# Fitting a nanobody to a DsbA family protein

How can one binder satisfy a surface that mixes acids, bases, nonpolar patches and exposed backbone? That is the problem posed by this largely helical site on a DsbA family protein from Betaproteobacteria. All effects on binding are estimated from modeled structures, and none has been tested experimentally.

Target sequence: MPSLIYIADPMCSWCYGFGPELAALLEGLPGMPIEIVVGGLRPYATKPMDASLKASLLEHWHKVADQTGLPFSYDGLSREGFIYNTEPACRAVVAARMLAPKASLFAFHEIQRAFYSEAQDVTQGKVLASIVVKALSESGYPTD

Starting nanobody: EVQLVESGGGLVQAGGSLRLSCVASGILLGNYANAWYRQPPGNERDWVATIYKDTLRYADSVKGRFTVSRDNAKNTLYLQMNSLEPEDTATYYCWDFRYFIWGQGTLVTVSS

Structure prediction before any mutation:
């Protein structure tokens, strides 16, 4: 049985915006296994964003919001000295996959929601741990 | 079983109104954002309107004419469509951003 491999990063706004299209694809492929593989975007891992990069990201977020209707809180990019380090969130998805493979995509989406719509700092391990633990406990729908 | 079921579509003349409903079963609407999309014949699905908490957002092409709302007691999402134009002809889909699920769609045809 073939499977679908989704290569993504939870702090990539393209990946956030793609959710509805991914769901439509999967509805056309009932029973298709899907596996998320995270690919880190590392160019911003060690230094804070300058004003030019923040403005560019905000413009892009607005475009995604207008195209997709996805909720955004723009306060998430307002932190002074914020280092846009995608590695901790990627590691959190890997950890979720190791602990509960069937719940890893849901955990991925919950990290996206926390970052983009709730302005949570998903570069911090404590924030990520809280999100993943809650996501794993709630995954598989309310059948537990 | 988790389902979103749209209804209320039909044929209407330009300038007319329709109210679409989307009833959810197996999940509660409003755990996150809910939205309406539409797919014109031969085209991709386009975003129409989103409701999230107290925020209502609309695509530019429908602002002032369409209103999204949700009745949590009935677990139902609504789209009130006024001043309909032939360009509004499409299959309309209900979407839940938390559970990543689409409805089956309801067809709206606006004749000139």

Numbering runs sequentially along each chain, without an antibody scheme. Every edit is in the binder, within its loops CDR1, CDR2 and CDR3, and each round is compared with the best design so far.

## Round 1: F97L, R98F, Y99Q

Q: In CDR3, F97 rests on target L70, R98 forms salt bridges with target E110 and E138, and Y99 grazes target Y141. What do leucine, phenylalanine and glutamine do here?

A: They are predicted to impair binding. L97 adds contacts with target P71 and R113, but F98 loses both salt bridges, probably the greater cost.

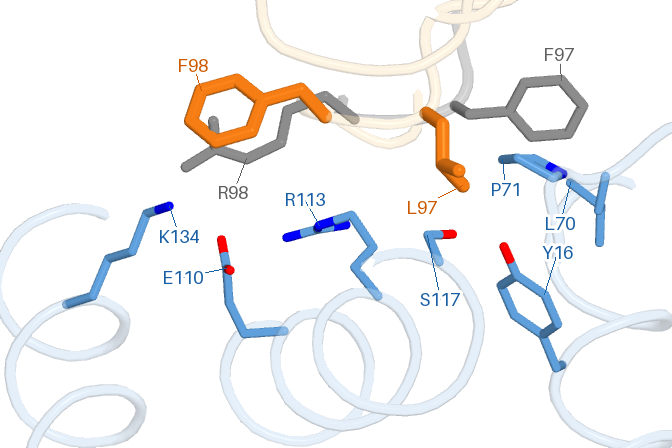
F97L and R98F near target L70, E110 and R113, with old side chains gray, new ones orange and target residues blue. The close-ups each come from a single predicted structure, whose polar contacts are dashed; the text follows the consensus of the predictions, so the two can differ.

## Round 2: Y52F, F100Y, I101E

Q: CDR2's Y52 touches target P71 and hydrogen-bonds to E118. In CDR3, F100 lies against target G19 and H109, while I101 has no steady partner. What if 52 loses a hydroxyl, 100 gains one and 101 turns acidic?

A: The prediction is about level, so the starting design stays. Both rings keep their packing. Binder F52 and K53 make no bond to target E118, suggesting those links are dispensable here.

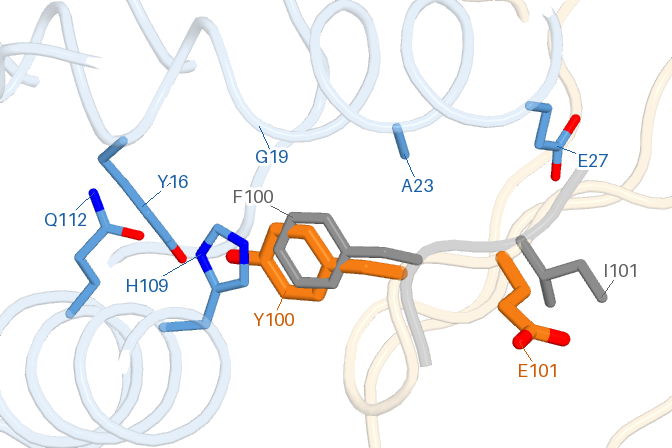
F100Y and I101E near target G19, E27 and H109.

## Round 3: Y52V, Y99G

Q: What follows when valine and glycine replace the tyrosines beside target P71 and Y141?

A: The variant comes out behind in the prediction. It cannot be placed reliably on the target, so contacts offer no explanation.

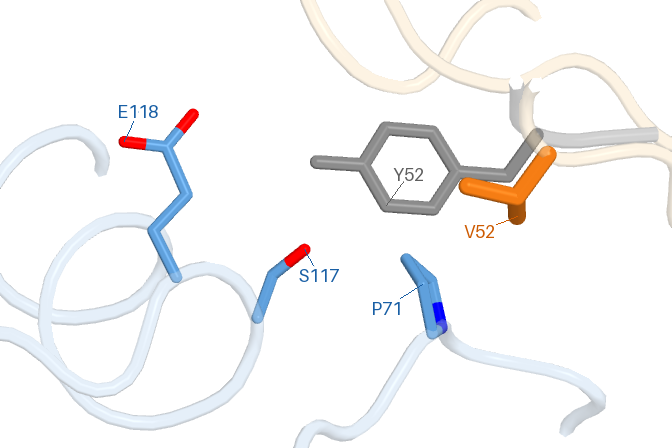
Y52V near target P71, S117 and E118.

## Round 4: R57Y, Y99I, F100H

Q: CDR2's R57 pairs with target D66 and hydrogen-bonds to the A65 backbone. How does tyrosine fare there, with isoleucine at the lightly engaged 99 and histidine replacing F100 against target H109?

A: Binding is predicted to diminish sharply, and the pose is uncertain. Losing the arginine's salt bridge may contribute.

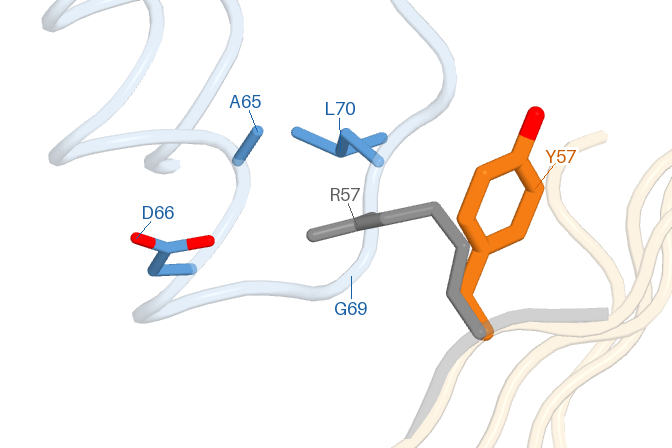
R57Y, laid onto the earlier pose, near target A65 and D66.

## Round 5: Y32W, T50E, F100H

Q: CDR1's Y32 hydrogen-bonds to target Y16 and S117, and CDR2's T50 to the target's G69 backbone. What happens with a larger ring at 32, an acid at 50 and F100H again?

A: This design is far inferior by the score. With no dependable pose, the cause stays unresolved.

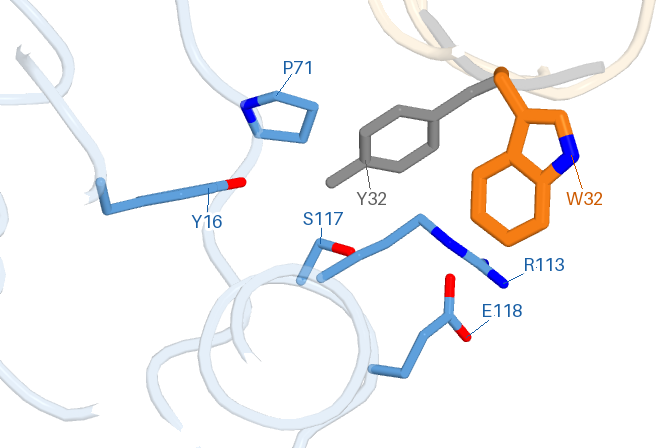
Y32W, laid onto the earlier pose, near target Y16, R113 and S117.

## Round 6: Y32F, Y52H

Q: Both tyrosines touch target P71, with Y32 hydrogen-bonding to target Y16 and S117, and Y52 to target E118. What do phenylalanine and histidine change?

A: They are predicted to improve binding and are carried forward. Both keep their packing, though those hydrogen bonds and binder K53's salt bridge disappear. Binder T50 and F97 now press against target G69, and binder R98 against target R113, so closer packing may outweigh the polar losses.

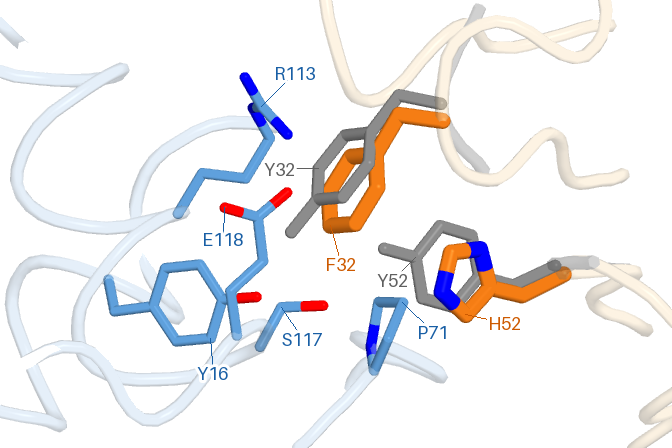
Y32F and Y52H near target P71, S117 and E118.

## Round 7: F97N, R98K

Q: F97 covers target G69 and L70, while R98 bridges target E110 and E138 near the positive R113. How do asparagine and lysine compare?

A: The pair comes out ahead in the prediction and is kept. K98 retains both salt bridges, and the backbones of both new residues hydrogen-bond to target R113. The loop may sit better while preserving its charge.

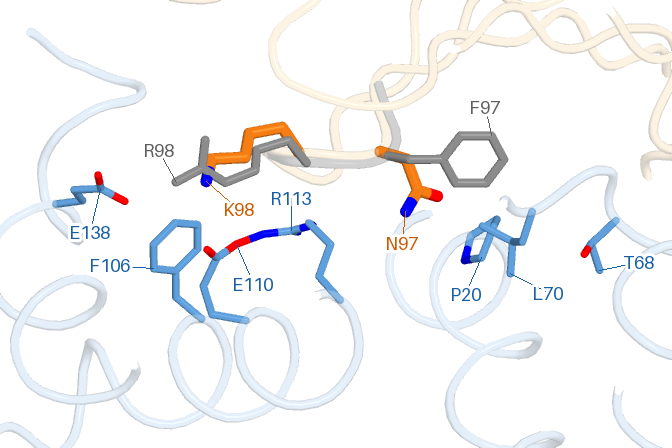
F97N and R98K near target L70, E110, R113 and E138.

## Round 8: Y99V, F100S

Q: Y99 now brushes target F106, and F100 spans target G19, A23 and H109. What comes of shrinking both?

A: The edits are predicted to destabilize the complex greatly. V99 has no lasting contact and S100 only skims the surface, which points to lost nonpolar packing.

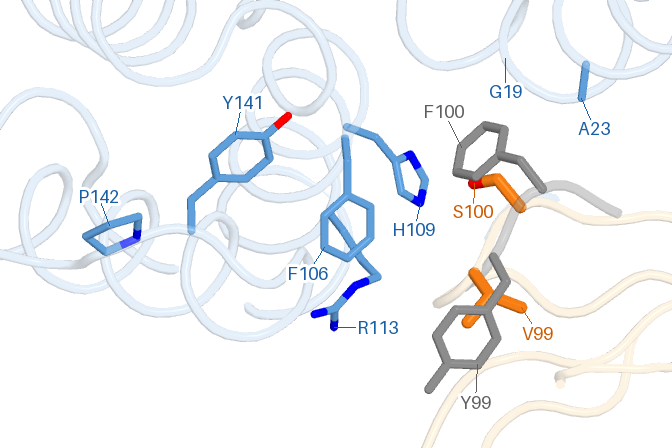
Y99V and F100S near target A23, F106 and H109.

## Round 9: N34Q, Y99W, F100L

Q: Suppose those same rings, beside target F106 and H109, become tryptophan and leucine, while CDR1's N34, which lacks a steady contact, becomes glutamine. What results?

A: The combination is predicted to boost binding and becomes the best design so far. W99 lies against target F106 and E138, L100 keeps target H109, and binder H52 gains a hydrogen bond to target S117. Q34 remains unengaged. The broad indole plausibly helps, though its effect is not isolated.

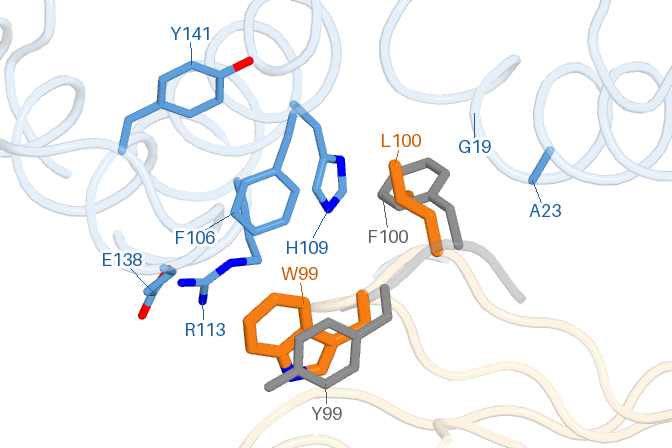
Y99W and F100L near target F106, H109 and E138.

## Round 10: R57P, W95F, K98G

Q: R57 and K98 pair with the target's acids, and CDR3's W95 covers target G19, P20 and A23. What happens with proline at 57, phenylalanine at 95 and glycine at 98?

A: The design falls far behind in the prediction. The salt bridges at both positions vanish and F95 reaches only target P20, all plausible costs.

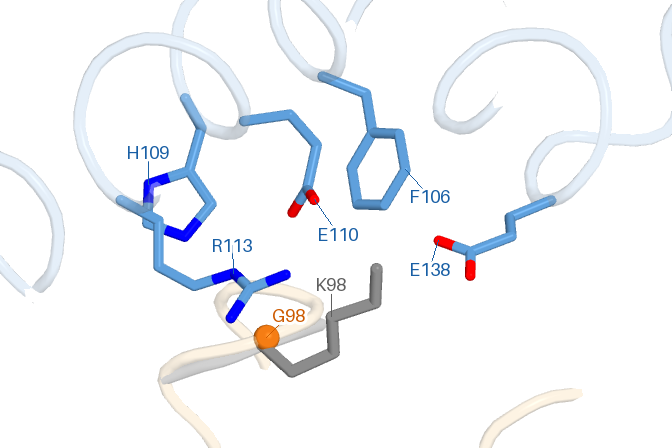
K98G near target H109, E110 and E138.

## Round 11: K53Y, K98E

Q: CDR2's K53 is again paired with target E118, and K98 with target E110 and E138. What if one charge is removed and the other reversed?

A: Binding is predicted to be severely impaired. No reliable pose emerges, but repulsion between E98 and the target's glutamates is a reasonable suspect.

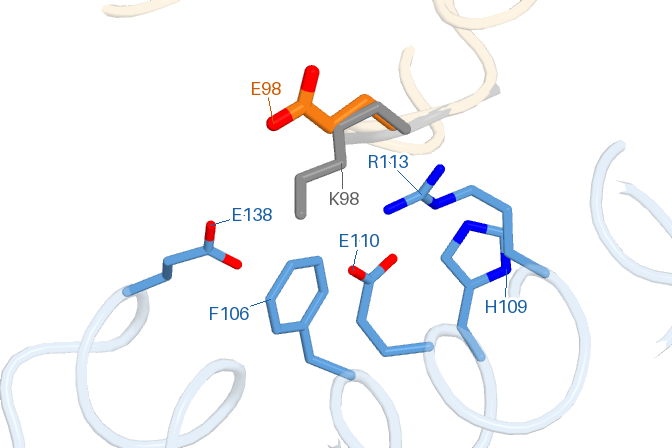
K98E, laid onto the earlier pose, near target E110 and E138.

## Round 12: F32D, K98F

Q: F32 leans on target R113, close to the acids that K98 engages. How does an acid at 32 fare with a ring at 98?

A: The result is inferior by the score. D32 gains a salt bridge to target R113, which apparently cannot repay those lost at 98 and binder H52's lost bond to target E118.

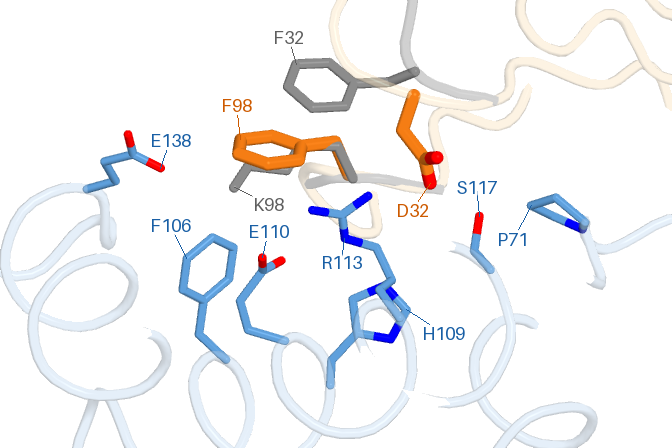
F32D and K98F near target E110, R113 and E138.

## Round 13: F32D, T50Y, R57Y

Q: T50 and R57 both hydrogen-bond to the target's G69 backbone. What if both become tyrosine, with aspartate again facing target R113?

A: The complex is predicted to be strongly destabilized. D32 pairs with target R113 and Y50 covers target G69 through P71, but the pose shifts and Y57 loses the arginine's bonds. The bulky rings may disturb the fit along this loop.

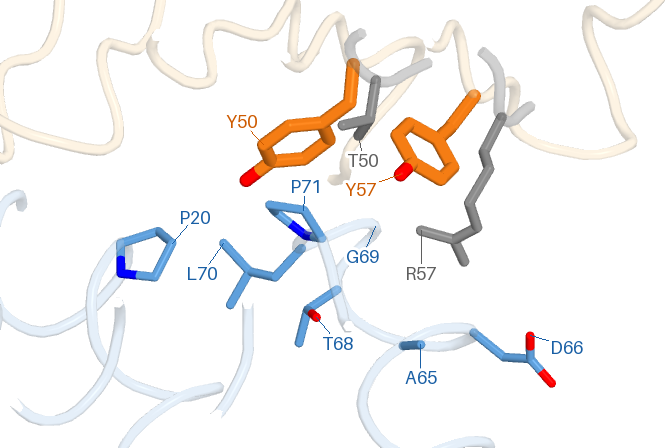
T50Y and R57Y near target D66, G69 and P71.

## Round 14: F32P, L100F

Q: F32 touches target R113, and L100 target H109. What do proline at 32 and a restored phenylalanine at 100 bring?

A: They are predicted to diminish binding. F100 regains target G19 and A23, while P32 loses steady contact. Proline seems the likelier cause, though the edits cannot be separated.

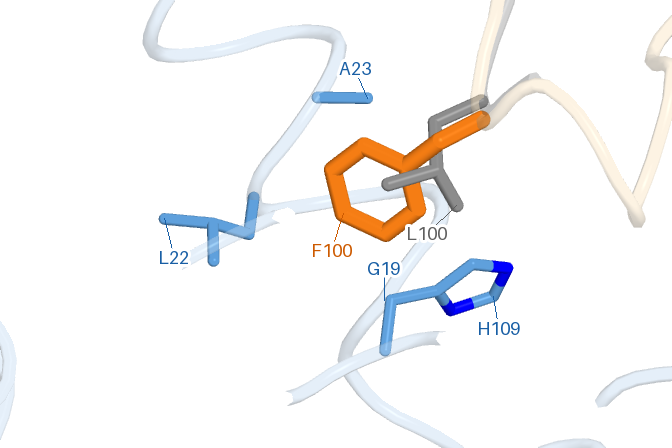
L100F near target G19, A23 and H109.

## Round 15: F32Y, H52Q, R57K

Q: F32 meets target R113, H52 bonds to target S117 and E118, and R57 holds target A65, D66 and G69. How do three fairly conservative replacements fare?

A: Together they come out behind in the prediction. Y32 packs as before, but Q52 loses target E118 and K57 keeps only its bond to target A65. Lysine probably cannot reproduce arginine's branched bonding.

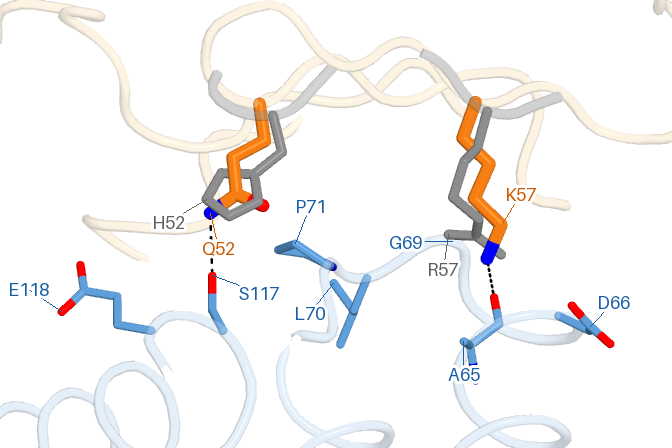
H52Q and R57K near target A65, D66, S117 and E118.

## Round 16: A33D, N97S

Q: CDR1's A33 sits against target P71, and N97 hydrogen-bonds to target Y16 and H109. What do aspartate and serine do?

A: The variant is markedly inferior by the score. D33 bonds to target S117 but lies near the negative E118, and S97 loses both hydrogen bonds. Repulsion and lost bonding may each contribute.

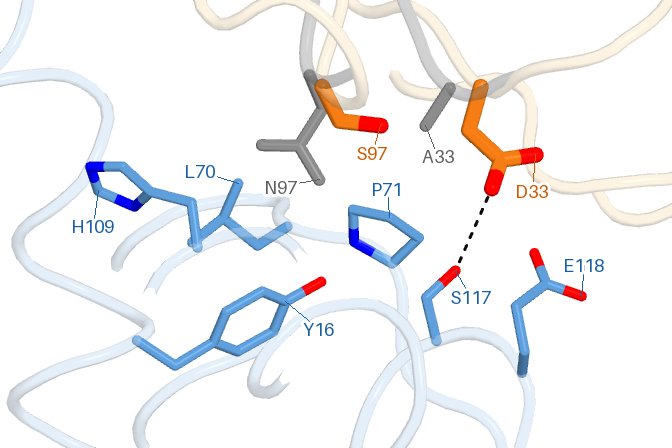
A33D and N97S near target Y16, P71 and E118.

## Round 17: R57K, K98Y

Q: R57 pairs with target D66, and K98 with target E110 and E138. What happens with lysine at 57 and tyrosine at 98?

A: Binding is predicted to diminish greatly. The pose is unresolved, although tyrosine's lack of charge could matter.

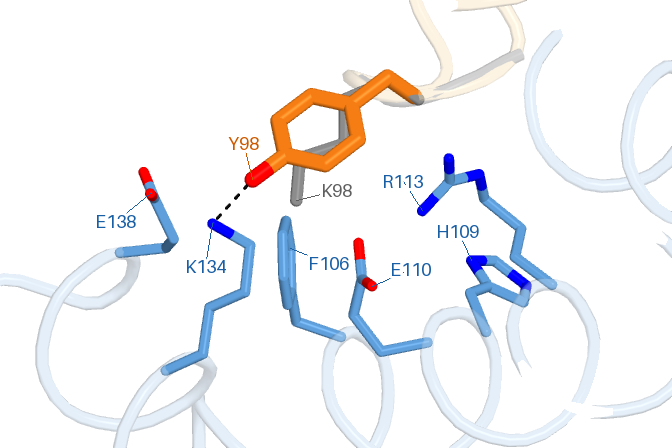
K98Y, laid onto the earlier pose, near target E110, R113 and E138.

## The final design

The best design overall comes from round 9 and finishes far ahead of the start in the prediction. It carries Y32F, N34Q, Y52H, F97N, R98K, Y99W and F100L.

Final sequence: EVQLVESGGGLVQAGGSLRLSCVASGILLGNFAQAWYRQPPGNERDWVATIHKDTLRYADSVKGRFTVSRDNAKNTLYLQMNSLEPEDTATYYCWDNKWLIWGQGTLVTVSS

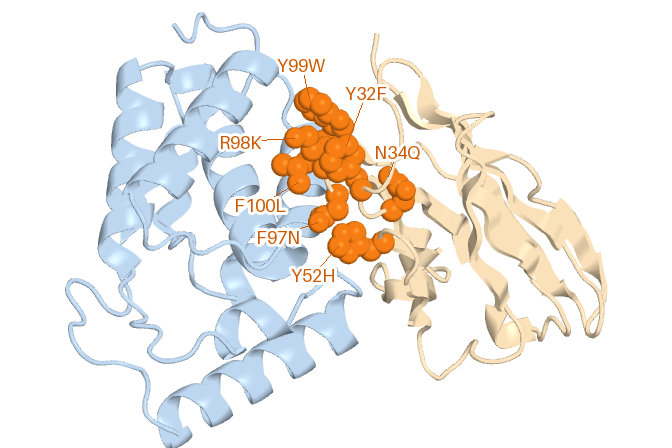
The final complex, with the target pale blue, the binder pale orange and side chains that differ from the start as orange spheres.

## What this target wants

The predictions favor two positive anchors on the binder: arginine at 57 for target D66 and nearby backbone, and lysine at 98 for target E110 and E138. They also favor nonpolar bulk, with binder W95 and framework W102 over target P20 and A23, binder W99 on target F106, and leucine or a phenyl ring at 100 against target H109.

Along the target's T68 to P71 loop, the favored binder keeps small A33 and T50 alongside framework Y37 and W47. It sets phenylalanine at 32 against target R113, histidine at 52 by target S117 and E118, and asparagine at 97 by target Y16.

Because edits came in groups, each preference is an inference. With that caution, the predictions argue against replacing binder R57, removing the positive charge at 98, placing an acid near target E118, enlarging binder T50, or putting serine or histidine at 100.